Designing an antibody Fv against an ASCH domain-containing protein

The target was an ASCH domain-containing protein with this sequence: MEHQMKLFSAGFYGIKEGKQIIEVRLNDDKRRAINLGDRIKFSLLPDLKEEFKTEVVGLLKYQSFRDLFSDISLSHWNASNWTIDQAVAQCYKYYPKEDEKKYGVLGIRIKTV

The starting Fv, with its heavy chain (HC) and light chain (LC) each numbered sequentially, was: VH: EVQLVESGGGLVQPGGSLRLSCAASGFDLDNYASHWVRQAPGKGLEWVAYIFTDINLIYYADSVKGRFTISADTSKNTAYLQMNSLRAEDTAVYYCARELVEKNVRGTFFEYWGQGTLVTVSS VL: DIQMTQSPSSLSASVGDRVTITCRASQSINYFLAWYQQKPGKAPKLLIYSALDLQSGVPSRFSGSRSGTDFTLTISSLQPEDFATYYCQQSGGGHSTTFGQGTKVEIK

This is the structural model for those sequences.
Amino acid sequence: MEHQMKLFSAGFYGIKEGKQIIEVRLNDDKRRAINLGDRIKFSLLPDLKEEFKTEVVGLLKYQSFRDLFSDISLSHWNASNWTIDQAVAQCYKYYPKEDEKKYGVLGIRIKTV
Amino acid sequence: EVQLVESGGGLVQPGGSLRLSCAASGFDLDNYASHWVRQAPGKGLEWVAYIFTDINLIYYADSVKGRFTISADTSKNTAYLQMNSLRAEDTAVYYCARELVEKNVRGTFFEYWGQGTLVTVSS
Amino acid sequence: DIQMTQSPSSLSASVGDRVTITCRASQSINYFLAWYQQKPGKAPKLLIYSALDLQSGVPSRFSGSRSGTDFTLTISSLQPEDFATYYCQQSGGGHSTTFGQGTKVEIK
Repeated sequence: MEHQMKLFSAGFYGIKEGKQIIEVRLNDDKRRAINLGDRIKFSLLPDLKEEFKTEVVGLLKYQSFRDLFSDISLSHWNASNWTIDQAVAQCYKYYPKEDEKKYGVLGIRIKTV
Repeated sequence: EVQLVESGGGLVQPGGSLRLSCAASGFDLDNYASHWVRQAPGKGLEWVAYIFTDINLIYYADSVKGRFTISADTSKNTAYLQMNSLRAEDTAVYYCARELVEKNVRGTFFEYWGQGTLVTVSS
Repeated sequence: DIQMTQSPSSLSASVGDRVTITCRASQSINYFLAWYQQKPGKAPKLLIYSALDLQSGVPSRFSGSRSGTDFTLTISSLQPEDFATYYCQQSGGGHSTTFGQGTKVEIK
């Protein structure tokens, strides 16, 4: 099964170049459809003309972003120079705390195919 | 329409205090980190402080640590910078700024700025 | 602390010229770099974020590039409204952020 995700340049090239190997999302209904061995096609915003594919090799479930970032290396999220507080703050810019509580958090371990 | 309006600047003697305000409209301050960035006359930009009330994060530049206090009143949609023990080198235009928030964009980049408020520290 | 060394400090150029401004970070900041334009008496305006991505409403003559810790802002064909001071800004290390010292682009 193939899923589609869209990224701006830093995320797109970070994953394509192997610098980011874990993608972090809410474990919402859409993400709960992702299974081990599935493919994720990443497309470069805004024109979607560049693409590449990855394979899902791990699904890491947590109750909170803080739990996730306390468990993984921040280098796997391409954020080696950041603190855990900084990483958590970035996620709360997009994801309300009530949604984190409702859905939980998903780390998607990926590799380029 | 997103707007940031600074106020509270003025002339103050060394050792004095001022409180700057940043009134936000068009968005909920609670959902964004609020920053102060200053610019001394004829000089470049210097980041001063930020607050992210959602997770109670506060950080200061070393040049102001212990003298300045950043805060927010989310019920008034306003951020504040309390400046104590002011020095001549604190003379600057003070901007408040809001981060760019775009899905899957990481980092701190300032999409919206107020017009600034001038603080002059002089005998 | 991560320091940003911006060059040149100023340059003179004519309308239609290609202008290149560089920033070097003292250590890796990945893609966590922005470019701003500032005109006298005005707040800075975000041009490029994440080193490469053009902010909405910014003309396509502006572009960013990265090679390791070296970052470049390019204006492909300078327009009269582009005479301004340009700043880079890093957010790749810790909770603080650092600006370069600025590059003034002046009419020749």

All structures and binding effects described here were predicted by computation, and none were measured.

The first candidate carried LC His95Ala, in CDR-L3. With this replacement, predicted binding to the target appeared enhanced. The histidine had donated or accepted a hydrogen bond at target Thr83 and rested against target Gln86, whereas alanine only grazed Gln86. The lost contacts do not explain an improvement, although holding a bulky, polar ring there may have cost more than its hydrogen bond repaid. This candidate became the working design.

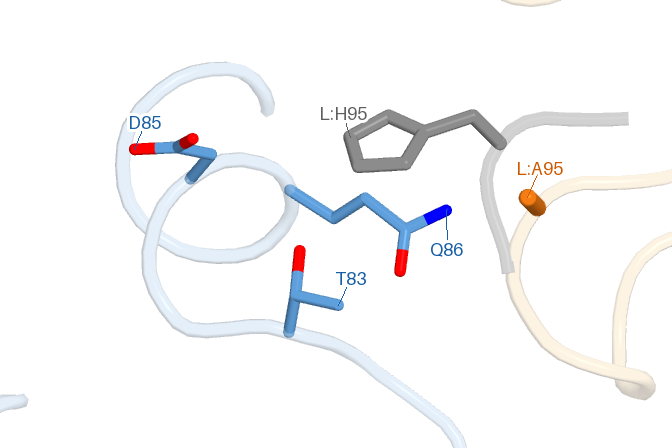
LC His95Ala beside target Thr83, Asp85 and Gln86, with the old side chain in gray, the new one in orange and target residues in blue. Throughout, dashed lines are the polar contacts of just the one model drawn; the text counts only contacts that most of the models share.

For HC Arg106Lys, in CDR-H3, the predicted binding outlook was likely neutral. Arginine had formed hydrogen bonds to target Gln20 and the backbone of target Trp77 while lying against target Trp77 and Trp82. Lysine reproduced all of this and also reached target Gln90, to which the backbone of HC Val105 gained a hydrogen bond. Both side chains offer a long stem that can lie along aromatic rings and a positive tip that donates hydrogen bonds, which probably made them interchangeable here. With no clear advantage to lysine, the working design kept arginine.

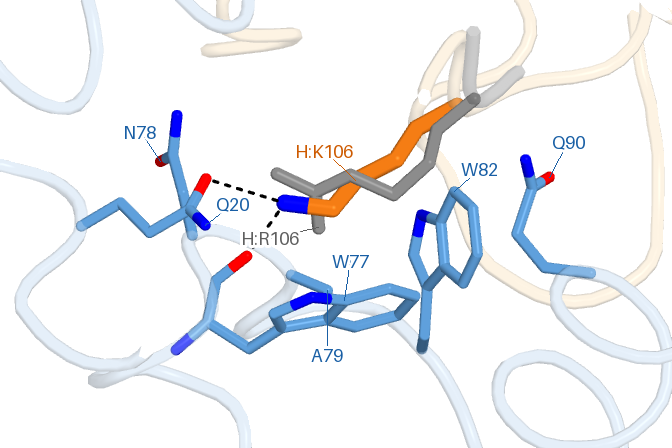
HC Arg106Lys among target residues including Gln20, Trp77, Trp82 and Gln90.

Relative to the working design, HC Ile55Tyr in CDR-H2 seemed to strongly disfavor complex formation in the model. Isoleucine had sat against Ala89 and Tyr92 on a target helix, and tyrosine kept those neighbors while extending to target Lys97. Contacts also shifted in CDR-H3: HC Asn104 and Val105 gained hydrogen bonds, and HC Arg106 traded its contact with target Trp82 for one with target Gln90. One possible reading is that the large ring could fit only by disturbing the interface elsewhere, so the added contacts did not amount to a better fit. Isoleucine stayed.

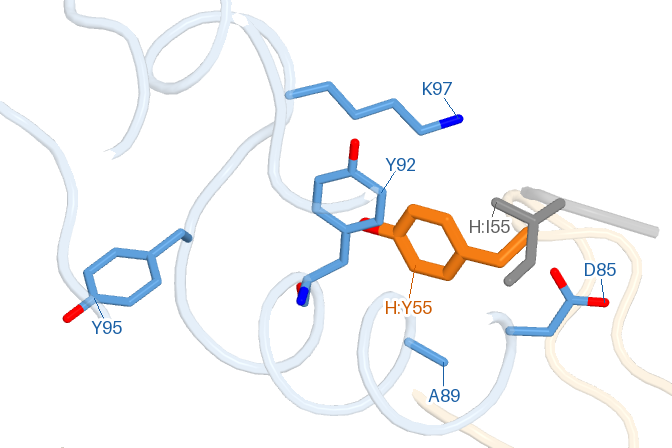
HC Ile55Tyr with target residues including Ala89, Tyr92 and Lys97.

In silico, the framework replacement LC Tyr49Glu was expected to lower affinity sharply. The tyrosine had made only glancing contact with target Phe8, and glutamate found no consistent partner on the target. So small a change in contacts does not account for so large a loss. The ring may have supported the surrounding binder loops, or a negative charge may have been poorly tolerated near the nonpolar Phe8. The replacement was dropped.

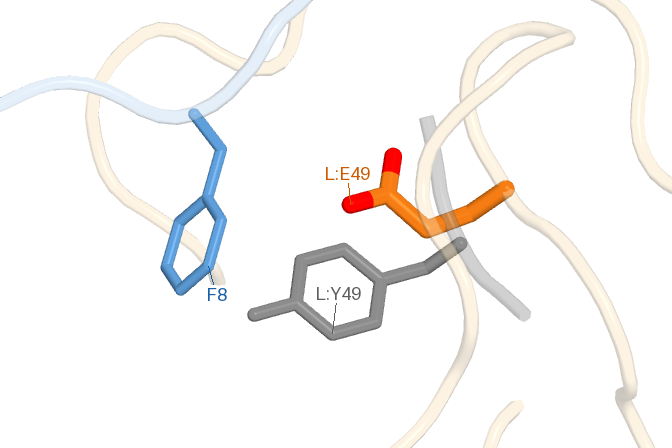
LC Tyr49Glu and target Phe8.

LC Leu52Ala, in CDR-L2, was a predicted loss for binding. Leucine had nestled against target Ser9 and Tyr13, about one helical turn apart, while alanine only skimmed Ser9 and no longer reached Tyr13. A methyl group was probably too short to cover this face of the helix. A new contact between HC Leu57 and target Gln86 did not make up the difference, and LC Leu52 was retained.

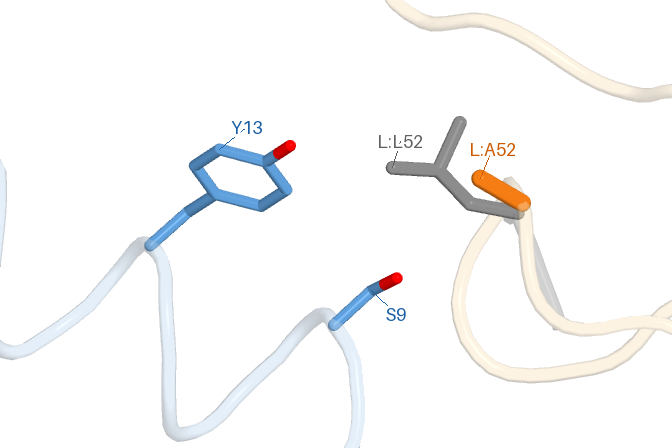
LC Leu52Ala next to target Ser9 and Tyr13.

In the presence of HC Tyr59Phe, in CDR-H2, modelled binding appeared diminished. Tyrosine had lightly touched target Thr83 and Gln86, and phenylalanine kept only the faint contact with Gln86, although HC Val101 and Val105 picked up interactions with target Tyr94. Because the two side chains differ only by a hydroxyl, the result suggests that this group suited the polar target surface, even without a steady hydrogen bond to it at this stage. The working design kept its tyrosine.

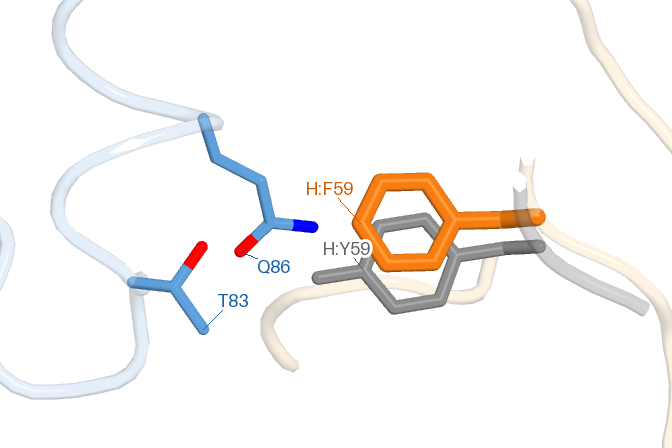
HC Tyr59Phe near target Thr83 and Gln86.

The computed binding outlook for HC Gly107Pro, in CDR-H3, was likely negative. The glycine backbone had formed hydrogen bonds with target Gln90 and Lys93. Proline lost them and merely brushed target Trp82, which in turn lost its contact with LC Phe32. Proline has no backbone amide hydrogen and allows far fewer conformations than glycine, so the loop may have been unable to present its backbone to the target helix. HC Leu57 and Tyr59 gained contacts around target Thr83 and Gln86, but these did not compensate, and glycine remained.

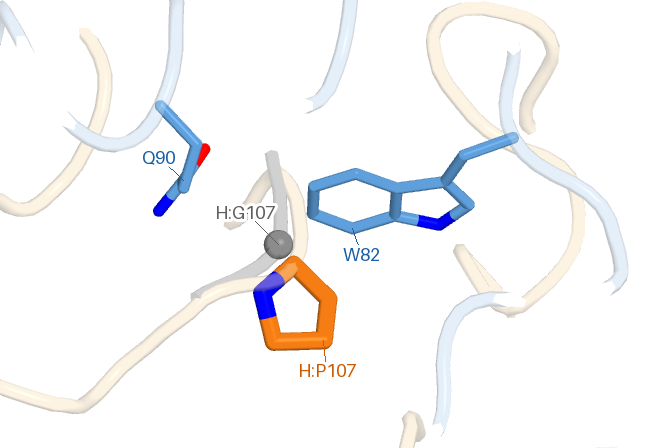
HC Gly107Pro with target Trp82 and Gln90.

Compared with the working design, LC Gly93Gln in CDR-L3 was predicted to favor complex formation. Glycine had been just within reach of target Asn81, and glutamine spread that light contact to target Trp82 and Gln86. Meanwhile, HC Tyr59 gained a hydrogen bond to Gln86. Since the glutamine made no firm contact of its own, the benefit may have been partly indirect, with the longer polar side chain helping to settle this part of the interface. It joined LC His95Ala in the working design.

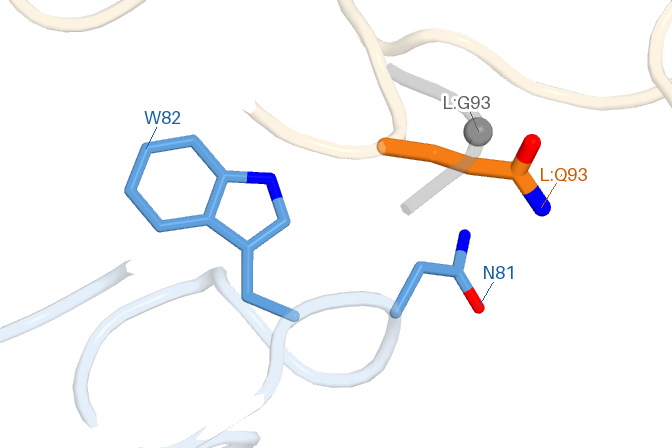
LC Gly93Gln beside target Asn81 and Trp82.

In silico, HC Glu102Ser in CDR-H3 was expected to reduce affinity. Glutamate had leaned on target Phe8, whereas serine made only marginal contact with target Phe8 and Tyr94. The rest of the loop adjusted too. HC Asn104 and Val105 gained hydrogen bonds, but HC Leu100 lost its backbone hydrogen bond to target Lys93, and HC Arg106 exchanged target Trp82 for Gln90. The carbon stem of glutamate had probably covered the Phe8 ring in a way that a short polar side chain could not. Serine was not carried forward.

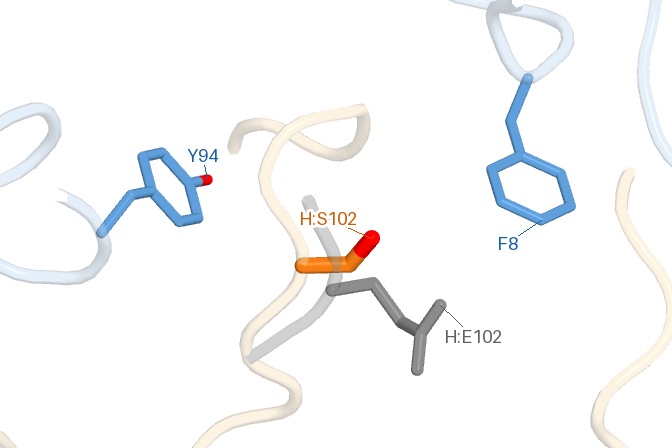
HC Glu102Ser with target Phe8 and Tyr94.

HC Glu102Ile, at the same position, was a predicted gain for binding. Isoleucine preserved the close contact with target Phe8, while HC Asn104 gained a hydrogen bond to target Tyr95 and gave up its contact with target Leu7. Taken with the serine result, this suggests that the position needed enough bulk to meet Phe8 and had no need of a charge. Isoleucine offers that surface without the cost of drawing a carboxylate partly out of water. It was added to the working design.

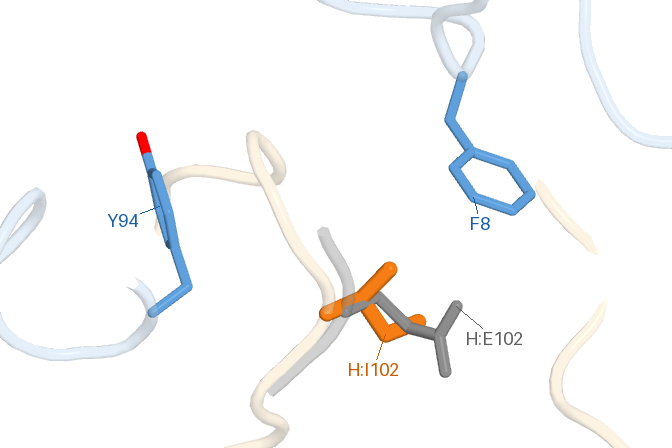
HC Glu102Ile with target Phe8 and Tyr94.

With LC Ser91Ala in CDR-L3, predicted binding appeared essentially unaffected. Serine and alanine each lay at the very edge of contact with target Trp82, and no other contacts changed. The serine hydroxyl therefore seemed to contribute little to the interface. The working design stayed as it was.

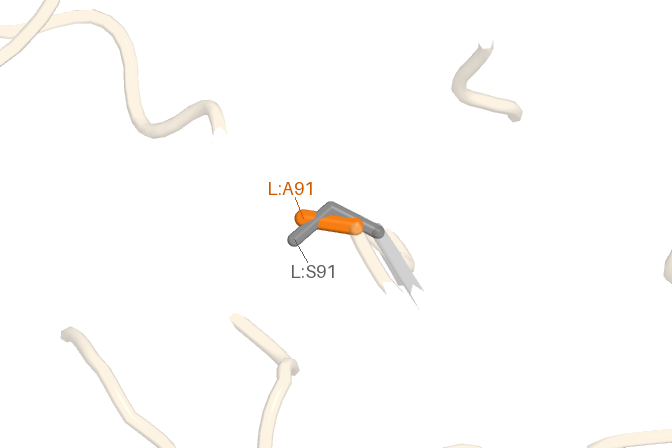
LC Ser91Ala, with no target residue near enough to be drawn.

For HC Leu57Ile, in CDR-H2, the modelled outlook for binding was likely negative. Both isomers rested against target Asp85, but with isoleucine present, HC Phe52 lost its contact with target Ala89. Isoleucine branches closer to the backbone than leucine does, and that difference in shape may have altered how the loop sat on the target helix. Leucine was kept.

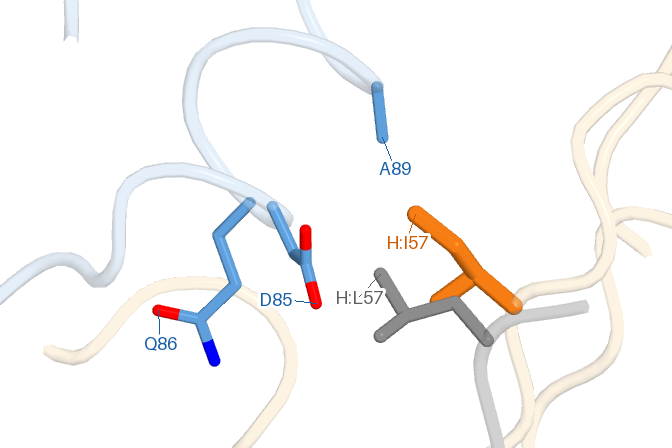
HC Leu57Ile alongside target Asp85, Gln86 and Ala89.

Relative to the working design, HC Leu57Phe was predicted to disfavor complex formation. Phenylalanine held on to target Asp85 and also reached target Ala89, while HC Phe52 switched from Ala89 to target Lys93. Elsewhere, LC Tyr31 lost a hydrogen bond to target Glu17. Both replacements at HC position 57 thus separated HC Phe52 from Ala89, which suggests that leucine was useful partly because it left its neighbor undisturbed. The working design was unchanged.

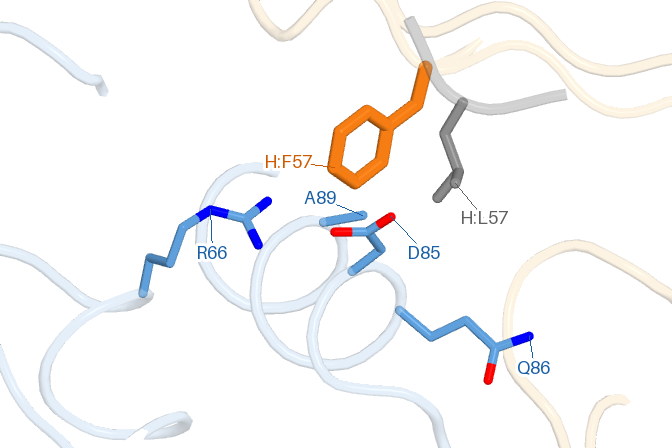
HC Leu57Phe alongside target Arg66, Asp85, Gln86 and Ala89.

In silico, LC Asp53Asn in CDR-L2 was expected to lower affinity. Aspartate had fitted against target Phe8 and Ser9, forming hydrogen bonds with the backbone and side chain of Ser9. Asparagine lost those bonds and only loosely approached target Phe8, Ser9, Leu45 and Pro46. A carboxylate accepts hydrogen bonds at both oxygens, so turning one into an amide donor probably spoiled the match. A new backbone hydrogen bond from LC Ser50 to Ser9 and a contact between HC Leu57 and target Gln86 did not offset the loss, and aspartate stayed.

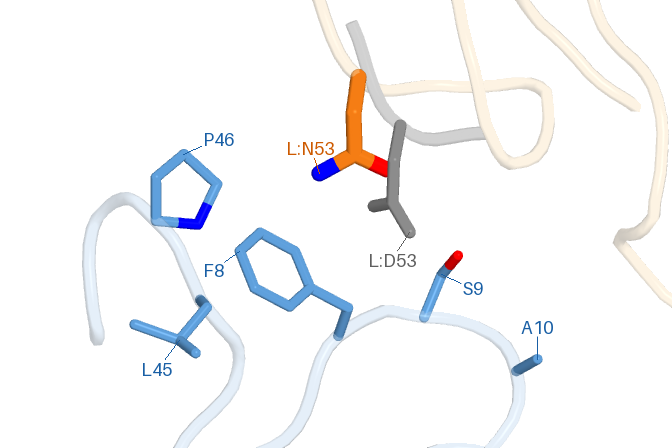
LC Asp53Asn with target Phe8, Ser9, Ala10, Leu45 and Pro46.

The best design overall combined HC Glu102Ile with LC Gly93Gln/His95Ala. It was predicted to bind far better than the starting Fv, and its interface was modelled with confidence.

Its sequence was: VH: EVQLVESGGGLVQPGGSLRLSCAASGFDLDNYASHWVRQAPGKGLEWVAYIFTDINLIYYADSVKGRFTISADTSKNTAYLQMNSLRAEDTAVYYCARELVIKNVRGTFFEYWGQGTLVTVSS VL: DIQMTQSPSSLSASVGDRVTITCRASQSINYFLAWYQQKPGKAPKLLIYSALDLQSGVPSRFSGSRSGTDFTLTISSLQPEDFATYYCQQSGQGASTTFGQGTKVEIK

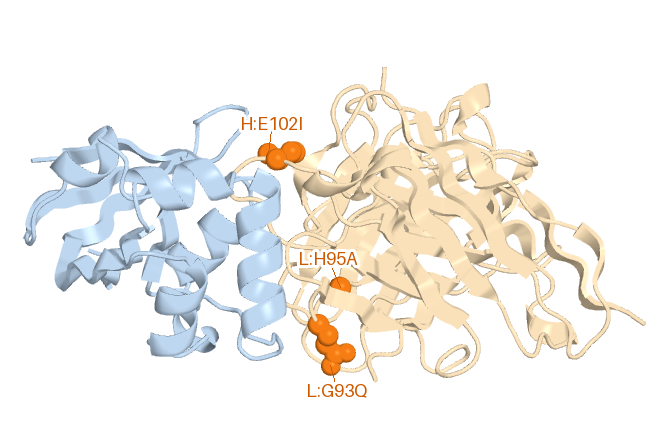
The whole final complex, with the target in pale blue, the binder in pale orange and the side chains of HC Glu102Ile and LC Gly93Gln/His95Ala as orange spheres.

Around target Phe8, Ser9 and Tyr13, the predictions favored nonpolar cover paired with a well-placed charge. That meant a sizeable hydrophobic side chain at HC 102, leucine at LC 52 and aspartate at LC 53, with tyrosine retained at LC 49. Near target Gln20, Trp77 and Trp82, either arginine or lysine served at HC 106. Beside target Asn81 to Gln86, glutamine was preferred to glycine at LC 93 and alanine to histidine at LC 95, for reasons the contacts only partly revealed.

Along the helical target surface from Asp85 to Lys93, the predictions favored aliphatic side chains of a particular shape, isoleucine at HC 55 and leucine at HC 57, together with the hydroxyl of HC Tyr59 and the flexible backbone of HC Gly107. HC Phe52, LC Tyr31, LC Phe32 and the salt bridge from HC Glu99 to target Lys93 also carried the modelled interface, though none was varied. The changes to avoid, according to the predictions, were aromatic rings at HC 55 or 57, a branch near the backbone at HC 57, short side chains at HC 102 or LC 52, proline at HC 107, glutamate at LC 49, and removal of the HC Tyr59 hydroxyl or the LC Asp53 carboxylate.